Biochemist: Which surface of the target, a PadR family transcriptional regulator from Bacillaceae, does this nanobody cover?

Target: MILANWQLTERILAKYQPLSETAFYILLSLMVQSSHGYGISKYVAELTDERIVLGSGTIYGTLNKMLKDGLVTVYADGERKKVYEITELGSSVFYREKARIKEVYDHSLTIGGDLS

Starting nanobody: EVQLLESGGGEVQPGGSLRLSCAASGFRFSSGIMSWYRQAPGKQREWVSTIINELSIEYAESVKGRFTISRDNAKNTLYLQMSSLRAEDTAVYYCATLHLTVRPGFVGIPKMYWGQGTLVTVKP

Folding the sequences together gives this model.
Amino acid sequence: MILANWQLTERILAKYQPLSETAFYILLSLMVQSSHGYGISKYVAELTDERIVLGSGTIYGTLNKMLKDGLVTVYADGERKKVYEITELGSSVFYREKARIKEVYDHSLTIGGDLS
Amino acid sequence: EVQLLESGGGEVQPGGSLRLSCAASGFRFSSGIMSWYRQAPGKQREWVSTIINELSIEYAESVKGRFTISRDNAKNTLYLQMSSLRAEDTAVYYCATLHLTVRPGFVGIPKMYWGQGTLVTVKP
């Protein structure tokens, strides 16, 4: 019953596994709030204390790919700028990556054993 | 709660056209994964079409070129434009939305929500 809908969803999810650092932070920003591309860049730079400053070409290139794949939707905010909004599929991609990062981090602890 | 209400079903002659609507509430429609399914008498429910956005649409092979799925996010409404209808298209048509349950340690469990259905009858 659910196979066809799920198969499309799974093909898209597999395409974004693992996420690049750029894709991860773009989705993280949109999990917090819908935004235009400049707002995403500003949020990420602020969050990472300027360690990650995403250029407009990188942001819009990534957003266009995500839009085609259904991870985000876009609407005109009446005035001059496209506003991007994360979808359930995009949110699932984000949470899958979050879980993967957690797993990787947890595995790294078994080798060290001591975090003091 | 998720609520889906289909409308627009009815009787139509072969080769005719019909437009189905589905009014949705109880979730953020603009980011929802929306689908149409149908169930003919005595048959299993089958997938018809899915829309994520205008760039991510899929159709079952049996309806490609005849059916068009669309959505109006301002009205929280999903549509199915059916044309070149055939007797084998006779079925109850269901609006559905797929949610992916995501939480720490538990990712991607699908859950389908269904409307009550609207009957489409294509006369012999």

Structural biologist: It covers a largely helical surface, formed by the target's N-terminal helix, the stretch around K68 and G70, and the run from E85 to R96. Everything said here about structures and binding is computed, not measured. Nanobody residues are numbered sequentially, not by an antibody scheme.

Biochemist: The starting design is the running best for round one. How do you rate E58L+L98F?

Structural biologist: Harmful to binding, the prediction says. In CDR2, binder E58 rests on target L8 and forms a salt bridge with target R11, which leucine cannot do. In CDR3, binder L98 only grazes target N5, T9 and E88. The variant has no reliable pose, and the effects of the two mutations can't be separated.

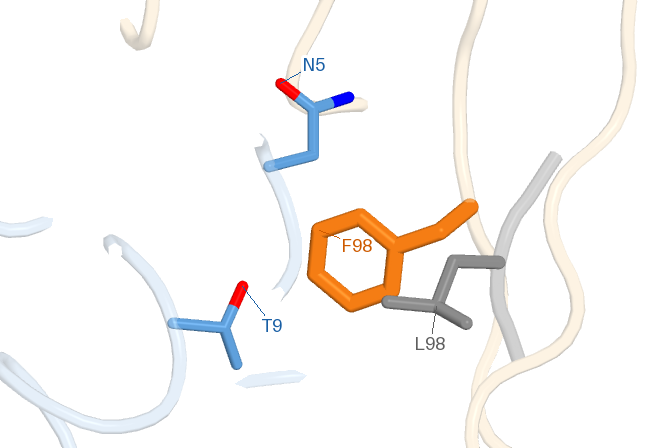
L98F beside target N5 and T9, with the old side chain in gray, the new one in orange and target residues in blue. Dashes in these pictures mark polar contacts in a single prediction; the text follows the consensus of the predictions, so the two can differ.

Biochemist: Does E58I alone give the target a stronger partner?

Structural biologist: No, a weaker one is predicted, with an uncertain placement. Isoleucine could suit target L8 but has no charge to offer target R11. Losing that pairing would fit both rounds.

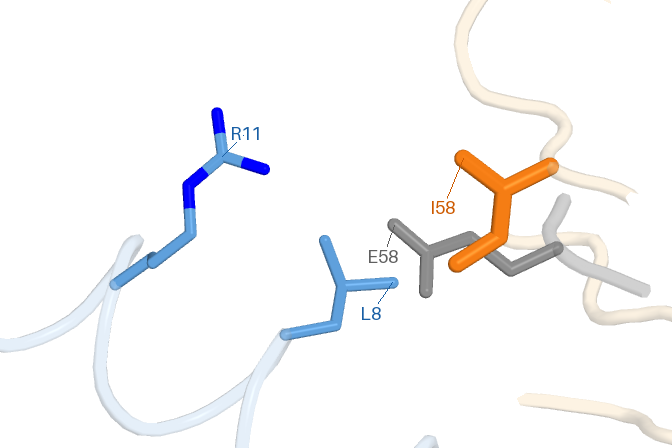
E58I with target L8 and R11.

Biochemist: Does N53L gain or lose affinity?

Structural biologist: It loses a great deal of predicted affinity. Binder N53, in CDR2, hydrogen-bonds to the backbone of target L67. Leucine's side chain cannot, which probably matters, though there is no dependable pose to inspect.

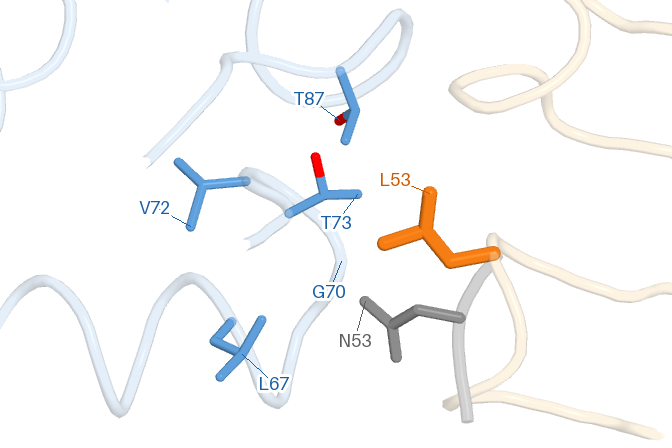
N53L among target L67, G70, V72, T73 and T87.

Biochemist: Is T50H tighter or looser than the running best?

Structural biologist: Far looser, as modelled. The binder's small T50, also in CDR2, sits against target N5. A histidine ring may be too bulky there, but the variant can't be placed well enough to tell.

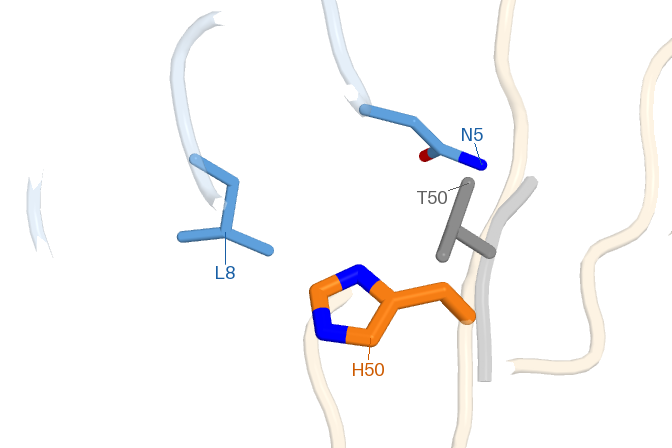
T50H near target N5 and L8.

Biochemist: How do you rate H99R?

Structural biologist: Beneficial, by the prediction, and it becomes the running best. In CDR3, binder H99 hydrogen-bonds to target E88 and lies against it. Arginine keeps the packing and forms a salt bridge, so a dependable positive charge seems to suit this acid. Elsewhere, binder L100 gains contact with target E88, and binder M112 with target N5.

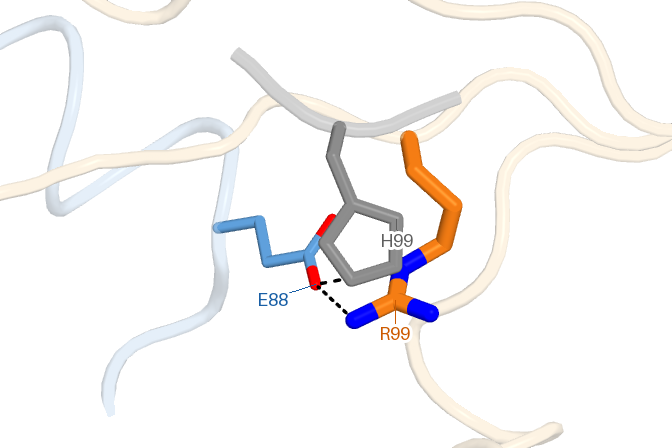
H99R beside target E88.

Biochemist: Does adding R103K make a stronger partner?

Structural biologist: No, an equivalent one is expected, so it isn't kept. Either side chain at this CDR3 position merely brushes target Y95, leaving little for the swap to change.

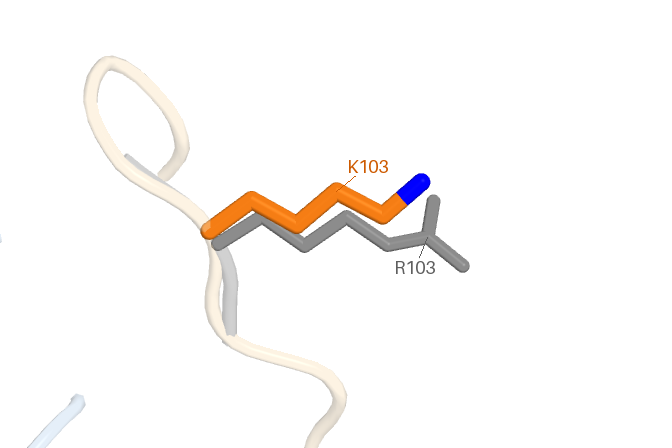
R103K, with no target residue close enough to draw.

Biochemist: Does S31T+L55G gain or lose affinity?

Structural biologist: It loses heavily in the prediction and has no trustworthy pose. Binder S31, in CDR1, touches target T87, while binder L55, in CDR2, leans on target K68. Glycine removes that leucine side chain and makes the loop more flexible, a plausible cost, but this round doesn't isolate it.

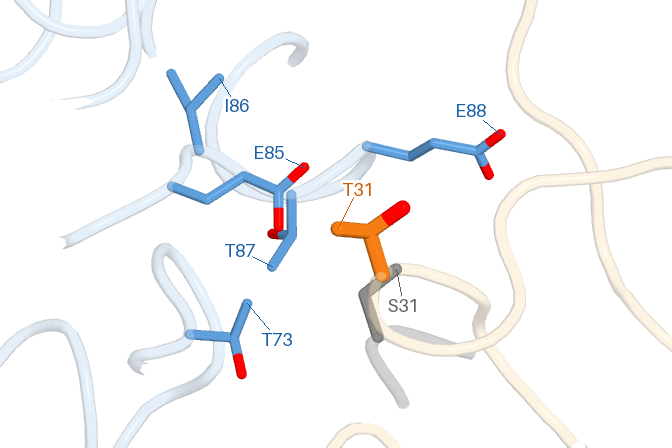
S31T with target T73, E85, I86, T87 and E88.

Biochemist: Is I52S+G108Q tighter or looser?

Structural biologist: Much looser, as computed. In the running best, binder I52 in CDR2 meets target L8, and binder G108 in CDR3 hardly reaches target S92. Serine gives up hydrophobic surface and glutamine adds polar bulk. With the pose unresolved, either could be responsible.

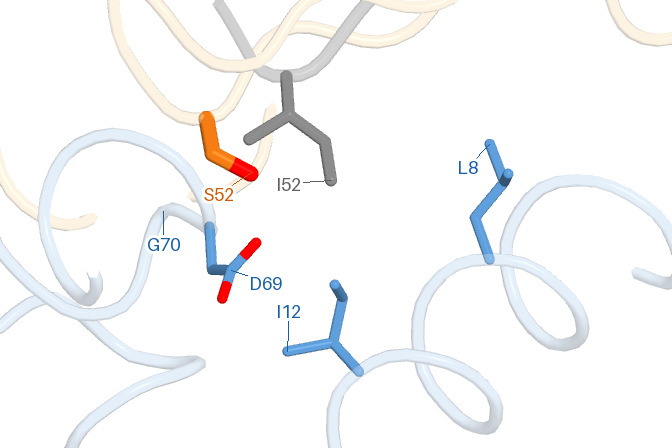
I52S near target L8, I12, D69 and G70.

Biochemist: How do you rate S31T+V102I?

Structural biologist: Predicted to be beneficial, and both join H99R in the running best. Binder T31 keeps target T87, adds target E85 and makes a backbone-to-backbone hydrogen bond with target E88. Its branched side chain may steady the loop. Binder I102 keeps valine's contacts with target S91 and Y95 but drops S92.

Binder I33 now reaches target E88, and binder I52 reaches target G70 and T87. In exchange, binder R28 and S56 lose hydrogen bonds to the target backbone, and binder M112 leaves target N5. Neither mutation earns sole credit, but L55G now looks the likelier cause of the earlier loss with S31T.

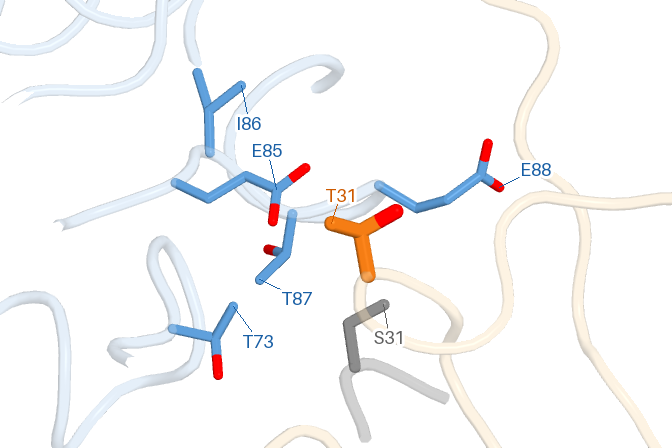
S31T alongside target T73 and E85 through E88.

Biochemist: Does the reversion R99H make a stronger partner here?

Structural biologist: No, a weaker one in the model, so R99 stays. The salt bridge disappears and histidine scarcely contacts target E88, supporting the idea that charge matters here.

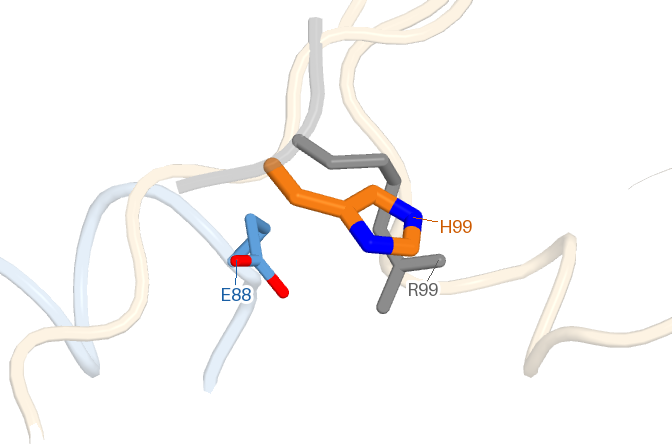
R99H beside target E88.

Biochemist: Does I33F gain or lose affinity?

Structural biologist: Its predicted affinity falls sharply. Binder I33, in CDR1, fits against target E88 and L89, and phenylalanine keeps only L89. Binder T31 loses its backbone bond to target E88, binder I52 leaves target T87, and binder L98 trades target W6 for N5. The larger ring probably pushes its neighbours out of position.

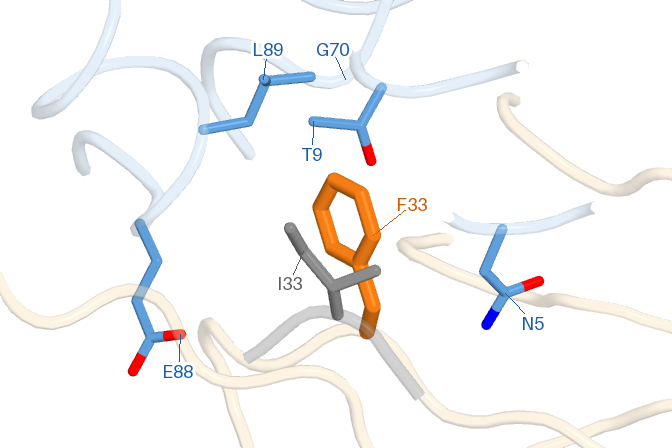
I33F among target N5, T9, G70, E88 and L89.

Biochemist: Is R28Y tighter or looser?

Structural biologist: Neither; modelled affinity is about the same, and R28 stays. In CDR1, tyrosine replaces the salt bridge to target E85 with a hydrogen bond and packing, apparently a fair trade. Binder L100 also picks up target T9, while binder L98 loses target W6.

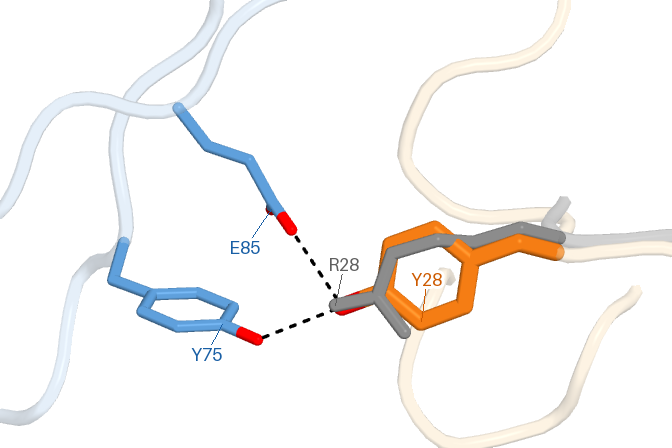
R28Y with target Y75 and E85.

Biochemist: How do you rate S35N+I52L?

Structural biologist: Harmful, according to the prediction. Binder S35, in CDR1, hydrogen-bonds to target N5, whereas the longer asparagine finds no lasting contact. At binder position 52, leucine keeps target G70 but exchanges target T87 for L8. Either the missing bond or the altered shape could account for the loss.

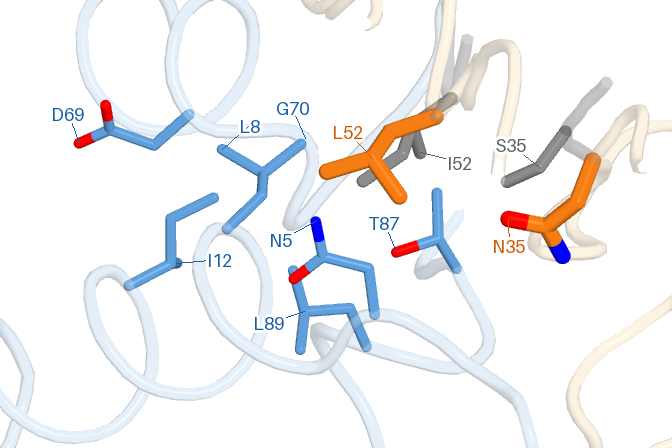
S35N+I52L with target N5, L8, G70, T87 and nearby residues.

Biochemist: Does L100V give the target a stronger partner?

Structural biologist: No, a weaker one is expected. Binder L100, in CDR3, nestles against target L89 and S92. Valine keeps the bond from its backbone to target E88 but loses both packing contacts, presumably because it is too short. A new contact between binder L98 and target L3 doesn't appear to compensate.

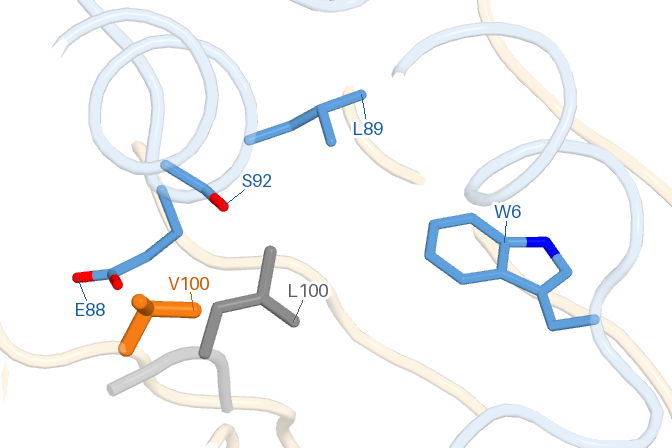
L100V among target W6, E88, L89 and S92.

Biochemist: Does S56G+I102V gain or lose affinity?

Structural biologist: A large loss is predicted, with no convincing pose. Binder S56, in CDR2, only skims target L67 through G70, and binder I102 rests on target S91 and Y95. Those contacts don't explain so big a drop. Earlier designs tolerate V102, so I suspect glycine loosens CDR2, though that mutation isn't tested alone.

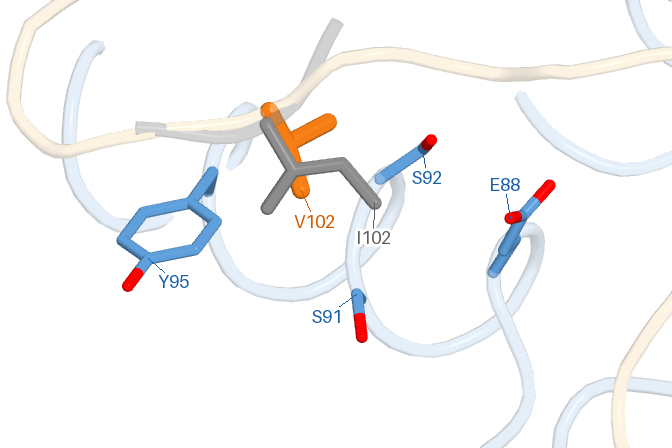
I102V near target E88, S91, S92 and Y95.

Biochemist: Is G108V tighter or looser?

Structural biologist: Tighter, as modelled, and it becomes the running best. Binder G108 has no consistent contact, whereas valine settles against target W6 and L13, probably burying hydrophobic surface on that helix. The binder's framework adjusts too: Y37 leaves target I2 and hydrogen-bonds to target N5, R45 meets target M1, and W47 meets target L8. Binder T50 loses its hydrogen bond to target N5.

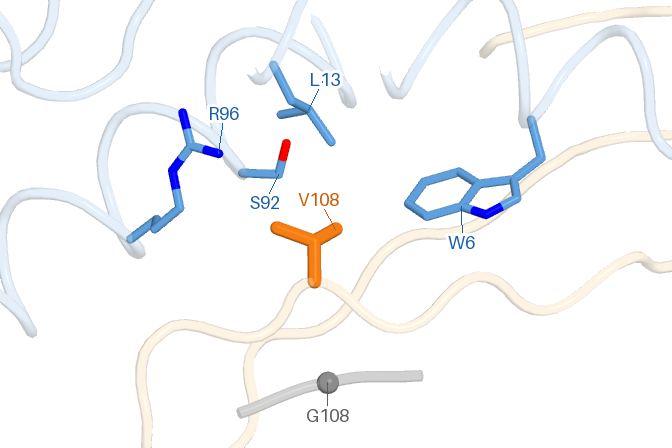
G108V with target W6, L13, S92 and R96, the old binder laid onto the new pose.

Biochemist: How do you rate F106Y?

Structural biologist: Neutral in the prediction, so F106 stays. Both rings at this CDR3 position lie against target R96, A99, R100 and E103, and the hydroxyl seems to add nothing.

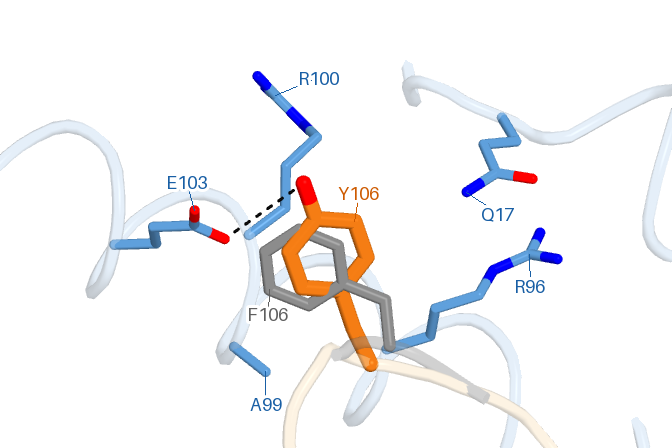
F106Y beside target Q17, R96, A99, R100 and E103.

Biochemist: Does L100D make a stronger partner?

Structural biologist: No, a weaker one, as computed. Aspartate retains the backbone bond to target E88 and adds a hydrogen bond to target S92, but gives up leucine's packing against target W6, E88, L89 and S92. Several contacts elsewhere shift too. Taken with valine, this suggests the site needs leucine's hydrophobic reach, and target E88 may also repel another acid.

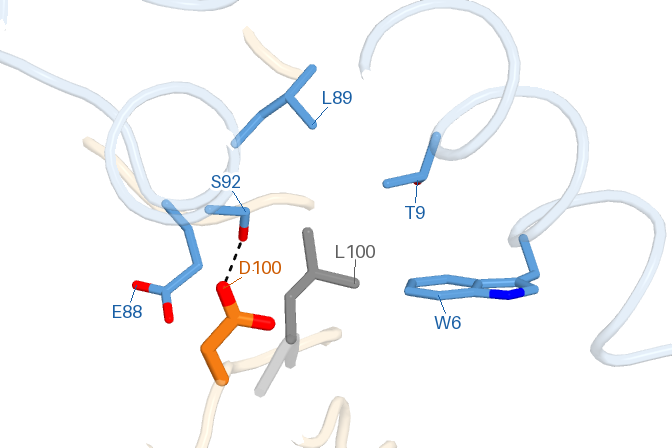
L100D among target W6, T9, E88, L89 and S92.

Biochemist: Does T101R+V107T gain or lose affinity?

Structural biologist: Neither; predicted affinity is essentially unchanged, and the running best stands. Neither CDR3 position holds a steady contact with the target in the running best or the variant, which probably explains the tolerance.

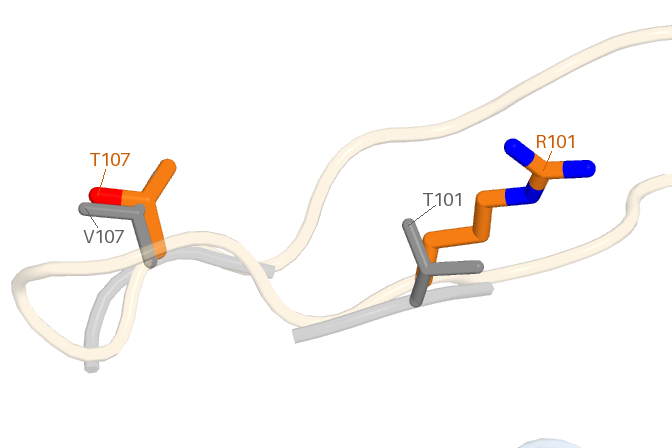
T101R+V107T, with no target residue near enough to draw.

Biochemist: Which design is best overall?

Structural biologist: The one carrying S31T+H99R+V102I+G108V. It is predicted to bind far better than the start, and its interface is modelled with confidence.

Its sequence: EVQLLESGGGEVQPGGSLRLSCAASGFRFSTGIMSWYRQAPGKQREWVSTIINELSIEYAESVKGRFTISRDNAKNTLYLQMSSLRAEDTAVYYCATLRLTIRPGFVVIPKMYWGQGTLVTVKP

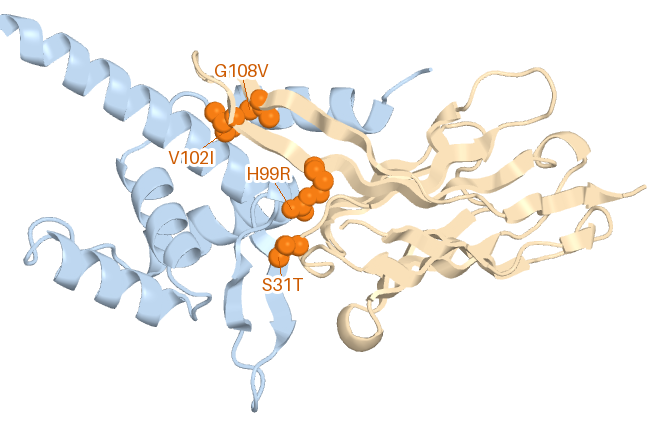
The whole final complex, with the target pale blue, the binder pale orange and the side chains of S31T+H99R+V102I+G108V as orange spheres.

Biochemist: What does this target want from a binder?

Structural biologist: The predictions favor surrounding target E88 with a positive charge from binder R99 and backbone hydrogen bonds from binder T31 and L100. They also favor hydrophobic side chains along the binder's CDR3: leucine at 100 against target W6 and L89, valine at 108 against target W6 and L13, an aliphatic residue at 102 by target Y95, and either tested ring at 106. In CDR1 and CDR2, they favor keeping binder I33, T50, the hydrogen-bonding N53 and the acidic E58. The evidence for binder T31, S35, I52, L55, S56 and I102 comes only from paired mutations.

They disfavor rings at binder positions 33 and 50, hydrophobic replacements at 53 and 58, a shorter or acidic residue at 100, and possibly glycine at 55 or 56. Binder positions 28, 101, 103 and 107 tolerate the changes tried, with no predicted gain.